The site on this Ea22-like (ead) family protein from the Enterobacter cloacae complex posed a mixed chemical problem: a binder had to cover nonpolar side chains on a largely helical surface while accommodating the charged and polar groups among them. All structures were generated by a model, and effects on binding were predicted by evaluating those interfaces, not measured.

Target sequence: MSNIDKHALREAAEKALPAMQRLLMMPNDELFDEVLLNVDGDVDAANAFNLLAGPENVLALLDELEAAEKRIAEHDRKCDEQYLLGMRAGWNFGTLEDADGFDAAYASRSKLIEAERAATAGKGEAS

Starting nanobody sequence: QVQLQESGGGLVQAGGSLRLSCAASGSDISILYAGWYRQAPGKEREQVAGIGYSGGTEYADSVKGRFTISRDNDTVYLQMNSLKPEDTAVYYCAALIQDYSNYGLIGEYWGQGTQVTVSS

Structure prediction before any mutation:
Amino acid sequence: MSNIDKHALREAAEKALPAMQRLLMMPNDELFDEVLLNVDGDVDAANAFNLLAGPENVLALLDELEAAEKRIAEHDRKCDEQYLLGMRAGWNFGTLEDADGFDAAYASRSKLIEAERAATAGKGEAS
Amino acid sequence: QVQLQESGGGLVQAGGSLRLSCAASGSDISILYAGWYRQAPGKEREQVAGIGYSGGTEYADSVKGRFTISRDNDTVYLQMNSLKPEDTAVYYCAALIQDYSNYGLIGEYWGQGTQVTVSS
Repeated sequence: MSNIDKHALREAAEKALPAMQRLLMMPNDELFDEVLLNVDGDVDAANAFNLLAGPENVLALLDELEAAEKRIAEHDRKCDEQYLLGMRAGWNFGTLEDADGFDAAYASRSKLIEAERAATAGKGEAS
Repeated sequence: QVQLQESGGGLVQAGGSLRLSCAASGSDISILYAGWYRQAPGKEREQVAGIGYSGGTEYADSVKGRFTISRDNDTVYLQMNSLKPEDTAVYYCAALIQDYSNYGLIGEYWGQGTQVTVSS
């Protein structure tokens, strides 16, 4: 159930951080002049963030992070596997003098890589 | 999902013949290399034959002249003639297969094995 509005949470955190720092830096001294700080604005910014950063949202973010780490590890294993399988295929092509097999496998994979590169370049996507 | 399915094993008398088949399933695949392997009880698995994309073949010395590997599209065959009791083993098909429906990635696939028993 990961429907957190990360953009809203980031904006709230960006506003809250300096506000909370101003509140924490407020002197404990007994200076009772009327205003050392814009208390309502800083408290409002801190409260808006604290409401959004409750336990439910923190748990959802942690779950999402864990899922992403798992996907990255899985991707790394796939990359390693493809490297080794490519080496084995190349060895077999060489030992059997299978130039047509090498050309077919290399060309077909090259085509797919070029198509993927063109699609991501047109979108400017972070992957 | 790409899978290999073997068939053709069984019991045969010495001097007889068997033909093993290995069918690769998948919607858009290419077998880059395939081999037949065997494992007798208490022994390590050994390759008996291999075949490339263009049909080039290779054989273990113990089966040369008696076994013939061949292929037809997505099916690989092993014709076993002049069988000996020493050929008794579980035979496995294995292949390196490029899957064009999966970005052209290469996978290594193994069948479940088929028993070949040669009685004296």

Numbering ran sequentially along each chain, without an antibody scheme, and residues belong to the nanobody unless identified as the target's. Each step applied one or more swaps to the template, the best design up to that point.

The first step, S54Q+E58L in CDR2, was predicted to destabilize the complex severely. S54 had hydrogen-bonded to target D98 through both backbone and side chain, and E58 had rested against target L96. The variant could not be placed reliably. Glutamine may have been too long to replace serine beside the aspartate, although neither swap was tested alone.

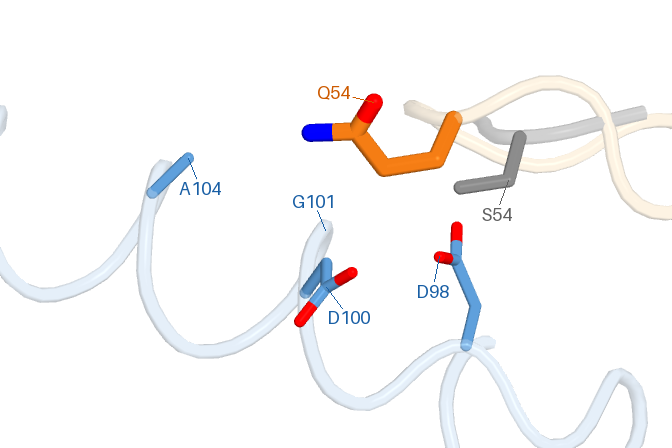
S54Q is shown near target D98, D100, G101 and A104, with the old side chain gray, the new one orange and target residues blue. Throughout, dashed lines are the polar contacts of just the one model drawn; the text follows the consensus of the predictions, so the two can differ.

L105I+I106E in CDR3 was predicted to be deleterious. L105 had lain against target Q82, while I106 had made a backbone hydrogen bond to that glutamine and covered target L85. In a shifted pose, I105 met target L112 and E106 formed a salt bridge with target R109. The new ion pair apparently did not repay the loss of the original arrangement.

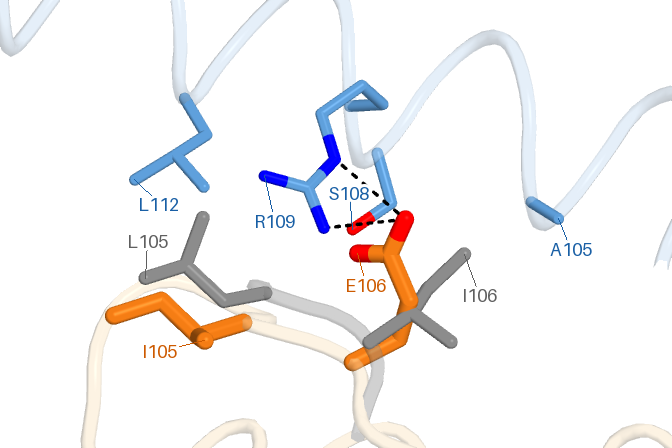
L105I+I106E is shown near target R109 and L112, with the old binder overlaid on the new pose.

G56P+I106L was predicted to stabilize the complex and became the template. In CDR2, glycine had only grazed target L96, whereas proline lay against both L96 and D98 of the target and may have stiffened the loop. L106 kept the contacts of isoleucine, and binder L96 gained contact with target L85, although Q98 lost a hydrogen bond to target S108. The benefit could not be divided between the swaps.

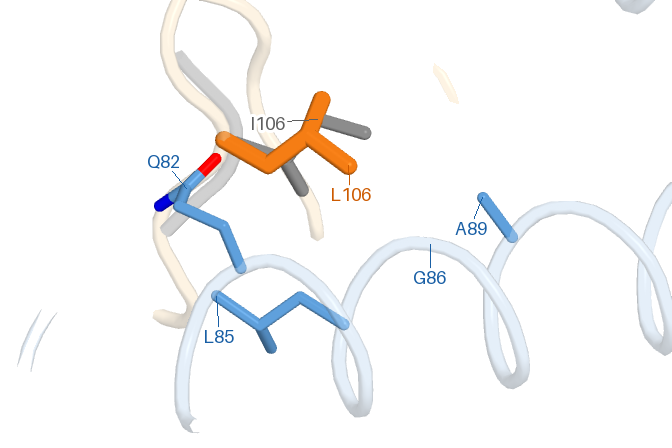
I106L is shown with target Q82, L85, G86 and A89.

The CDR3 pair Y100A+E108Q was predicted to be damaging. Alanine gave up the tyrosine's packing and hydrogen bond with target S108, and glutamine reduced the salt bridge with target R88 to a hydrogen bond. Either loss could have mattered, as could the withdrawal of CDR1 residue L32 from target F93 and A105.

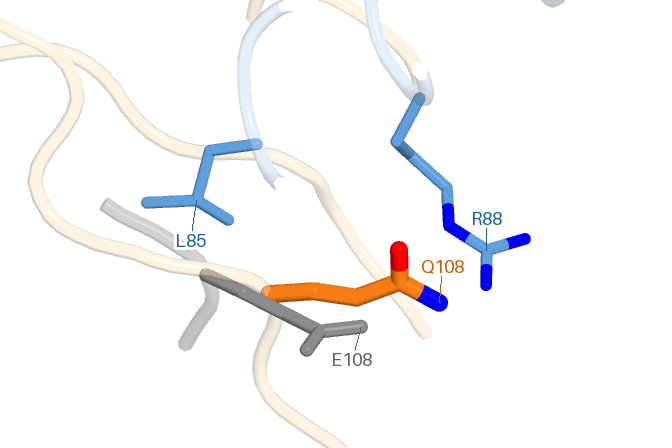
E108Q is shown with target L85 and R88.

G104N, also in CDR3, was predicted to destabilize the complex. Both glycine and asparagine made only glancing contact around target R109, so local contacts explained little. The cost may have been indirect, since L32 again left target F93 and A105, which Y53 contacted instead.

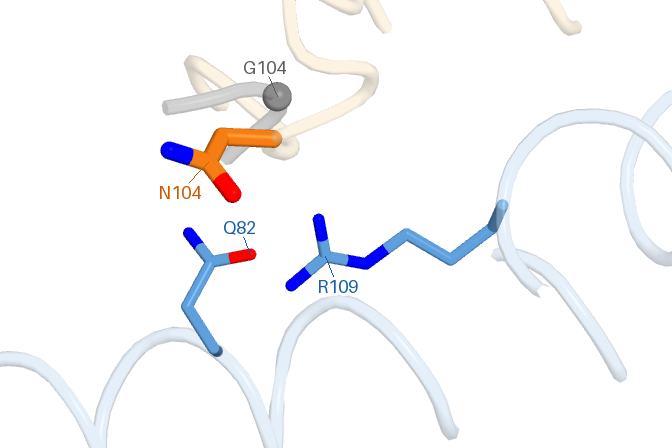
G104N is shown near target Q82 and R109, with the old binder overlaid on the new pose.

For L106T, the predicted effect was deleterious. Threonine retained the backbone hydrogen bond to target Q82 and still touched target L85, but binder L96 lost its contact with that leucine, and L32 left target A105. A smaller, more polar side chain probably covered the nonpolar patch less well.

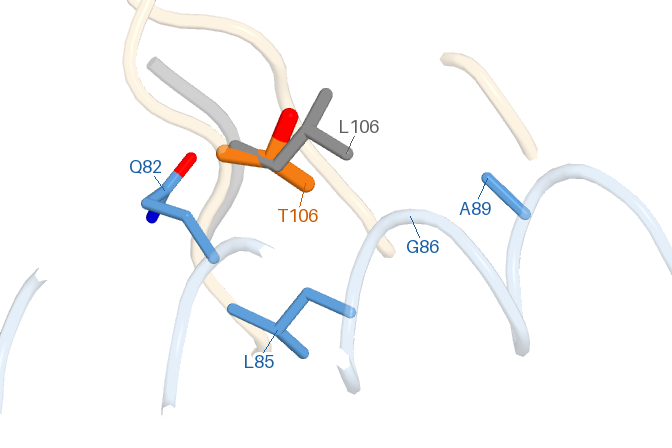
L106T is shown with target Q82, L85, G86 and A89.

E58I+Y103K+L106Y was predicted to be damaging. I58 and Y106 preserved the earlier contacts, and Y106 also reached target G86. In CDR3, K103 kept a backbone hydrogen bond to target R109 but lost the tyrosine's packing against target R109 and E116 and its hydrogen bond to the latter. This was the most visible loss, though not an isolated cause.

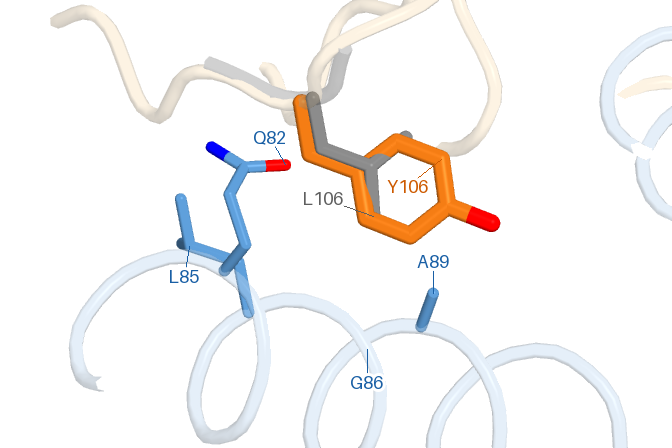
L106Y is shown with target Q82, L85, G86 and A89.

Y33T+P56D+L106K, spanning all three CDRs, was predicted to be highly deleterious and yielded no dependable pose. Y33 had covered target N92 and L96, and threonine offered much less surface. The other swaps would have brought a negative charge near target D98 and a positive one against nonpolar target L85, both plausible penalties.

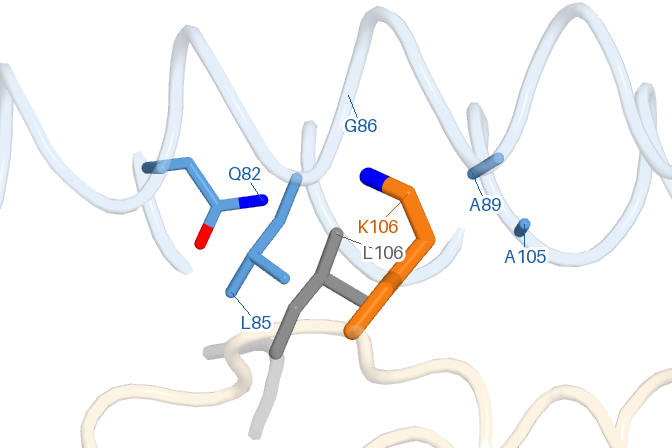
L106K is shown with target Q82, L85, A89 and A105.

Y103L was predicted to be advantageous and was carried into the template. Leucine kept the backbone hydrogen bond to target R109 and the packing against target E116, while losing the hydrogen bond to that glutamate. Nearby, Y100 gained contact with target L112, and L105 with target R109. The tyrosine hydroxyl thus seemed dispensable, and leucine may have let CDR3 settle more closely on the helix.

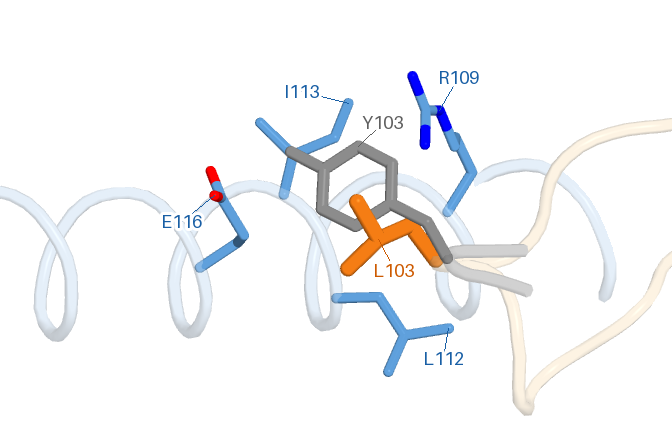
Y103L is shown with target R109, L112, I113 and E116.

Strong destabilization was predicted for L96D+L106V, which left the binding geometry unresolved. Both CDR3 leucines had covered target L85, and binder L96 had also touched target A89. Burying a carboxylate there would probably be costly, and the shorter valine may have added to the harm.

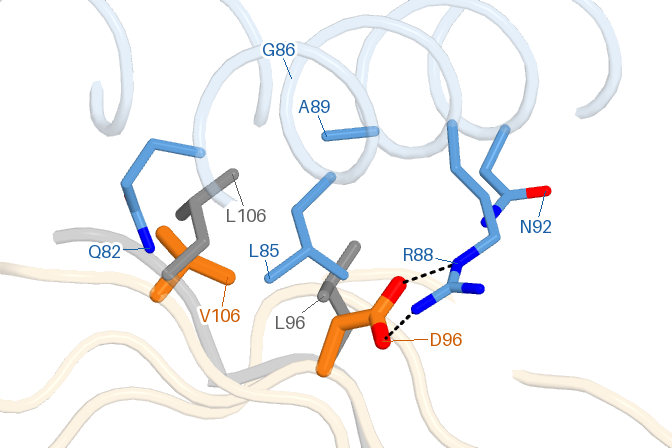
L96D+L106V is shown with target Q82, L85, R88 and A89.

P56F+Q98L was predicted to be severely damaging, and no trustworthy pose emerged. In CDR3, Q98 had hydrogen-bonded to the backbone of target A105, which a leucine side chain cannot do. Phenylalanine may also have been too bulky for the proline's place against target L96 and D98.

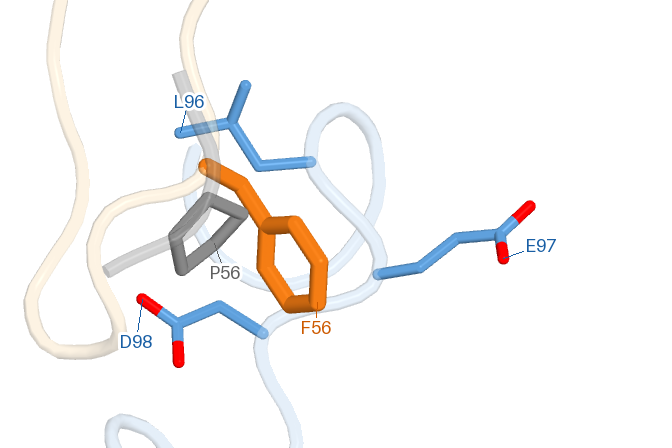
P56F is shown with target L96, E97 and D98.

G52D+Y53R+L96M was predicted to destabilize the complex greatly. Where glycine had scarcely met the target, D52 in CDR2 added packing and a hydrogen bond to target N92, but placed its charge close to target D98. R53 kept the tyrosine's contacts and added target F93, while M96 exchanged target A89 for target R88. Repulsion between the aspartates was a likely contributor.

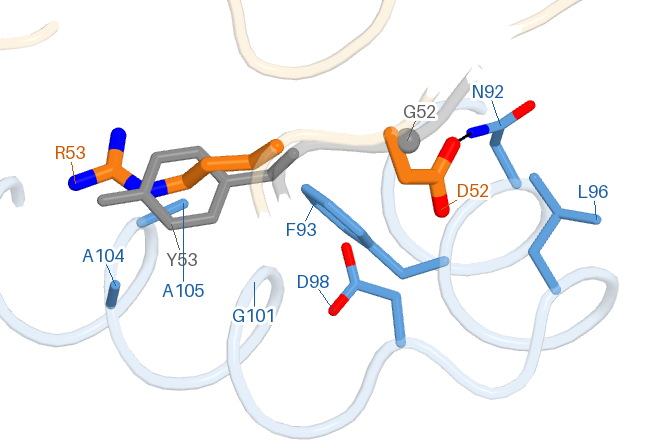
G52D+Y53R is shown with target N92, F93, L96 and D98.

The prediction for Y33L+L103F was strongly deleterious. L33 stayed on target N92 but moved from target L96 to target A89 and F93, and F103 lost the packing against target E116. Contacts of L32, P56 and Q98 were also lost, suggesting a disturbance across all three loops that new hydrogen bonds to target S108 did not offset.

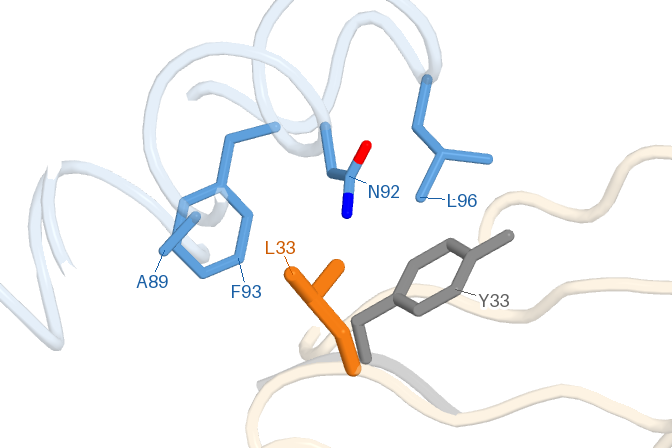
Y33L is shown with target A89, N92, F93 and L96.

G52S+Y100H+L105M was predicted to be beneficial, and all three swaps entered the template. S52 lay against target L96 and D98 and hydrogen-bonded to the aspartate, for which a small neutral donor is a natural partner. H100 traded packing on target S108 and L112 for a hydrogen bond to that serine, while M105 kept target Q82 but released target R109. S52 offered the simplest explanation, although its effect was not isolated.

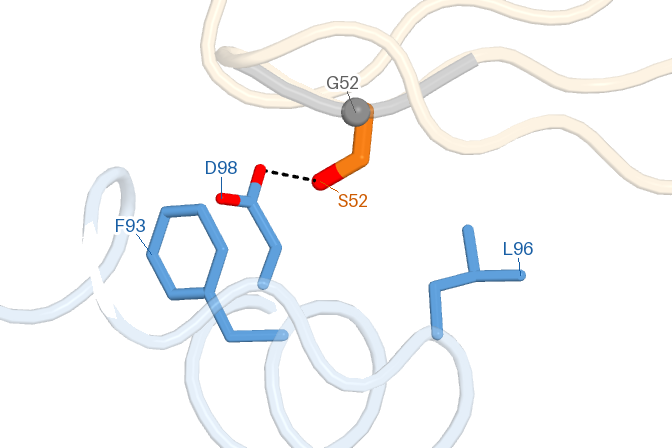
G52S is shown with target F93, L96 and D98.

Y33H+L103R was predicted to be damaging. The smaller ring of H33 kept target N92 but no longer reached target L96. R103 formed a salt bridge with target E116, yet sat near the like charge of target R109 and lost the packing that leucine had made in this template with target L112 and E116. These costs apparently outweighed the ion pair.

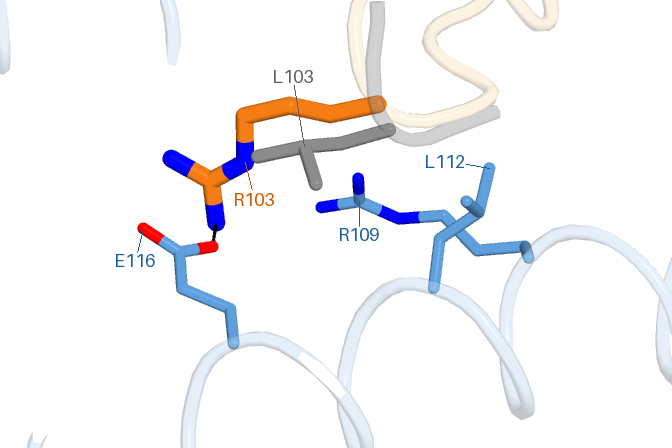
L103R is shown with target R109, L112 and E116.

Severe destabilization was predicted for L32I+L96P. I32 retained target F93 but lost target A105, and P96 made no lasting contact where leucine had covered target L85 and A89. Proline may also have distorted the base of CDR3.

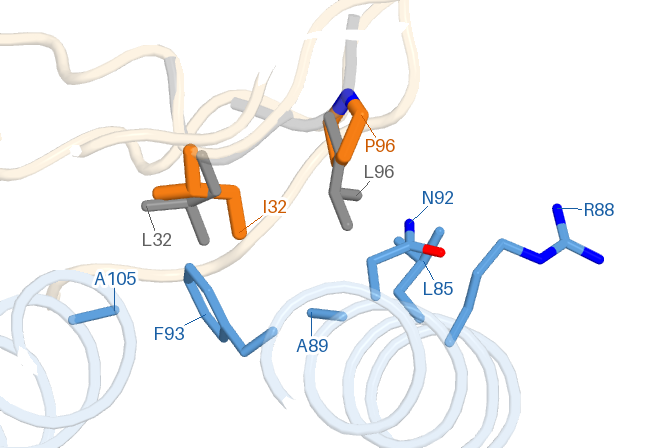
L32I+L96P is shown with target L85, A89, F93 and A105.

P56A+Q98W+L103I was predicted to be highly damaging. A56 only brushed target L96, I103 lost target L112, and W98 gained packing against target S108 and R109 at the expense of the hydrogen bond to target A105. Y53 also lost its backbone hydrogen bond to target D98. The added aromatic surface seemingly could not replace these interactions.

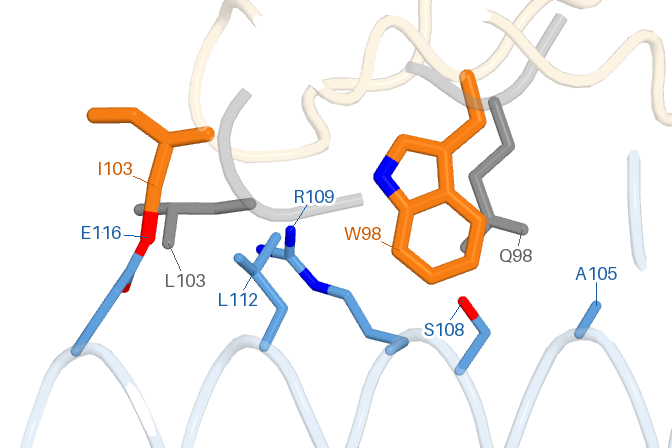
Q98W+L103I is shown with target A105, S108, R109, L112 and E116.

The best design overall carried G52S+G56P+Y100H+Y103L+L105M+I106L. Its interface was modelled with confidence, and it was predicted to form a far more stable complex than the starting nanobody.

Final sequence: QVQLQESGGGLVQAGGSLRLSCAASGSDISILYAGWYRQAPGKEREQVAGISYSGPTEYADSVKGRFTISRDNDTVYLQMNSLKPEDTAVYYCAALIQDHSNLGMLGEYWGQGTQVTVSS

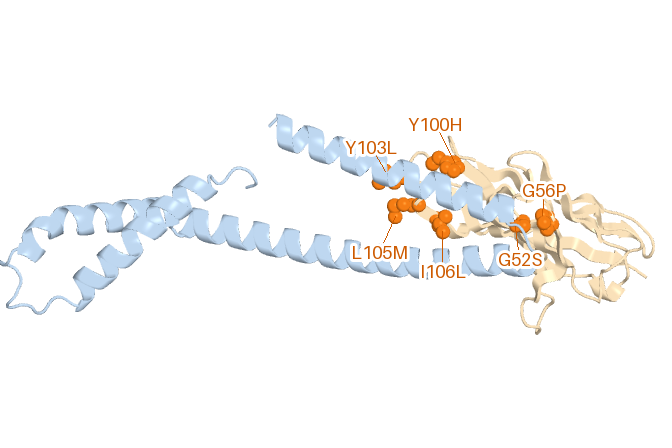
The whole final complex is shown with the target pale blue, the binder pale orange and side chains that differ from the start as orange spheres.

Taken together, the predictions favored compact, uncharged side chains around target L96 and D98: serines at 52 and 54 to hydrogen-bond to the aspartate, supported by the Y53 backbone, and proline at 56 for packing. Alongside them, Y33 covered target N92 and L96, and L32 covered target F93 and A105. In CDR3, they favored leucines at 96 and 106 over target L85, and leucine at 103 beside target L112 and E116. Polar links completed the interface, from Q98 to the backbone of target A105, from H100 to target S108, from E108 to target R88, and from the CDR3 backbone to target Q82 and R109.

The predictions disfavored acidic groups beside target D98, charge or proline at binder position 96, polar or charged residues at 106, positive charge at 103, asparagine in place of G104, and the tested replacements of Y33 and Q98. Only Y103L, G104N and L106T were examined singly, so the other preferences remained inferences from combined swaps.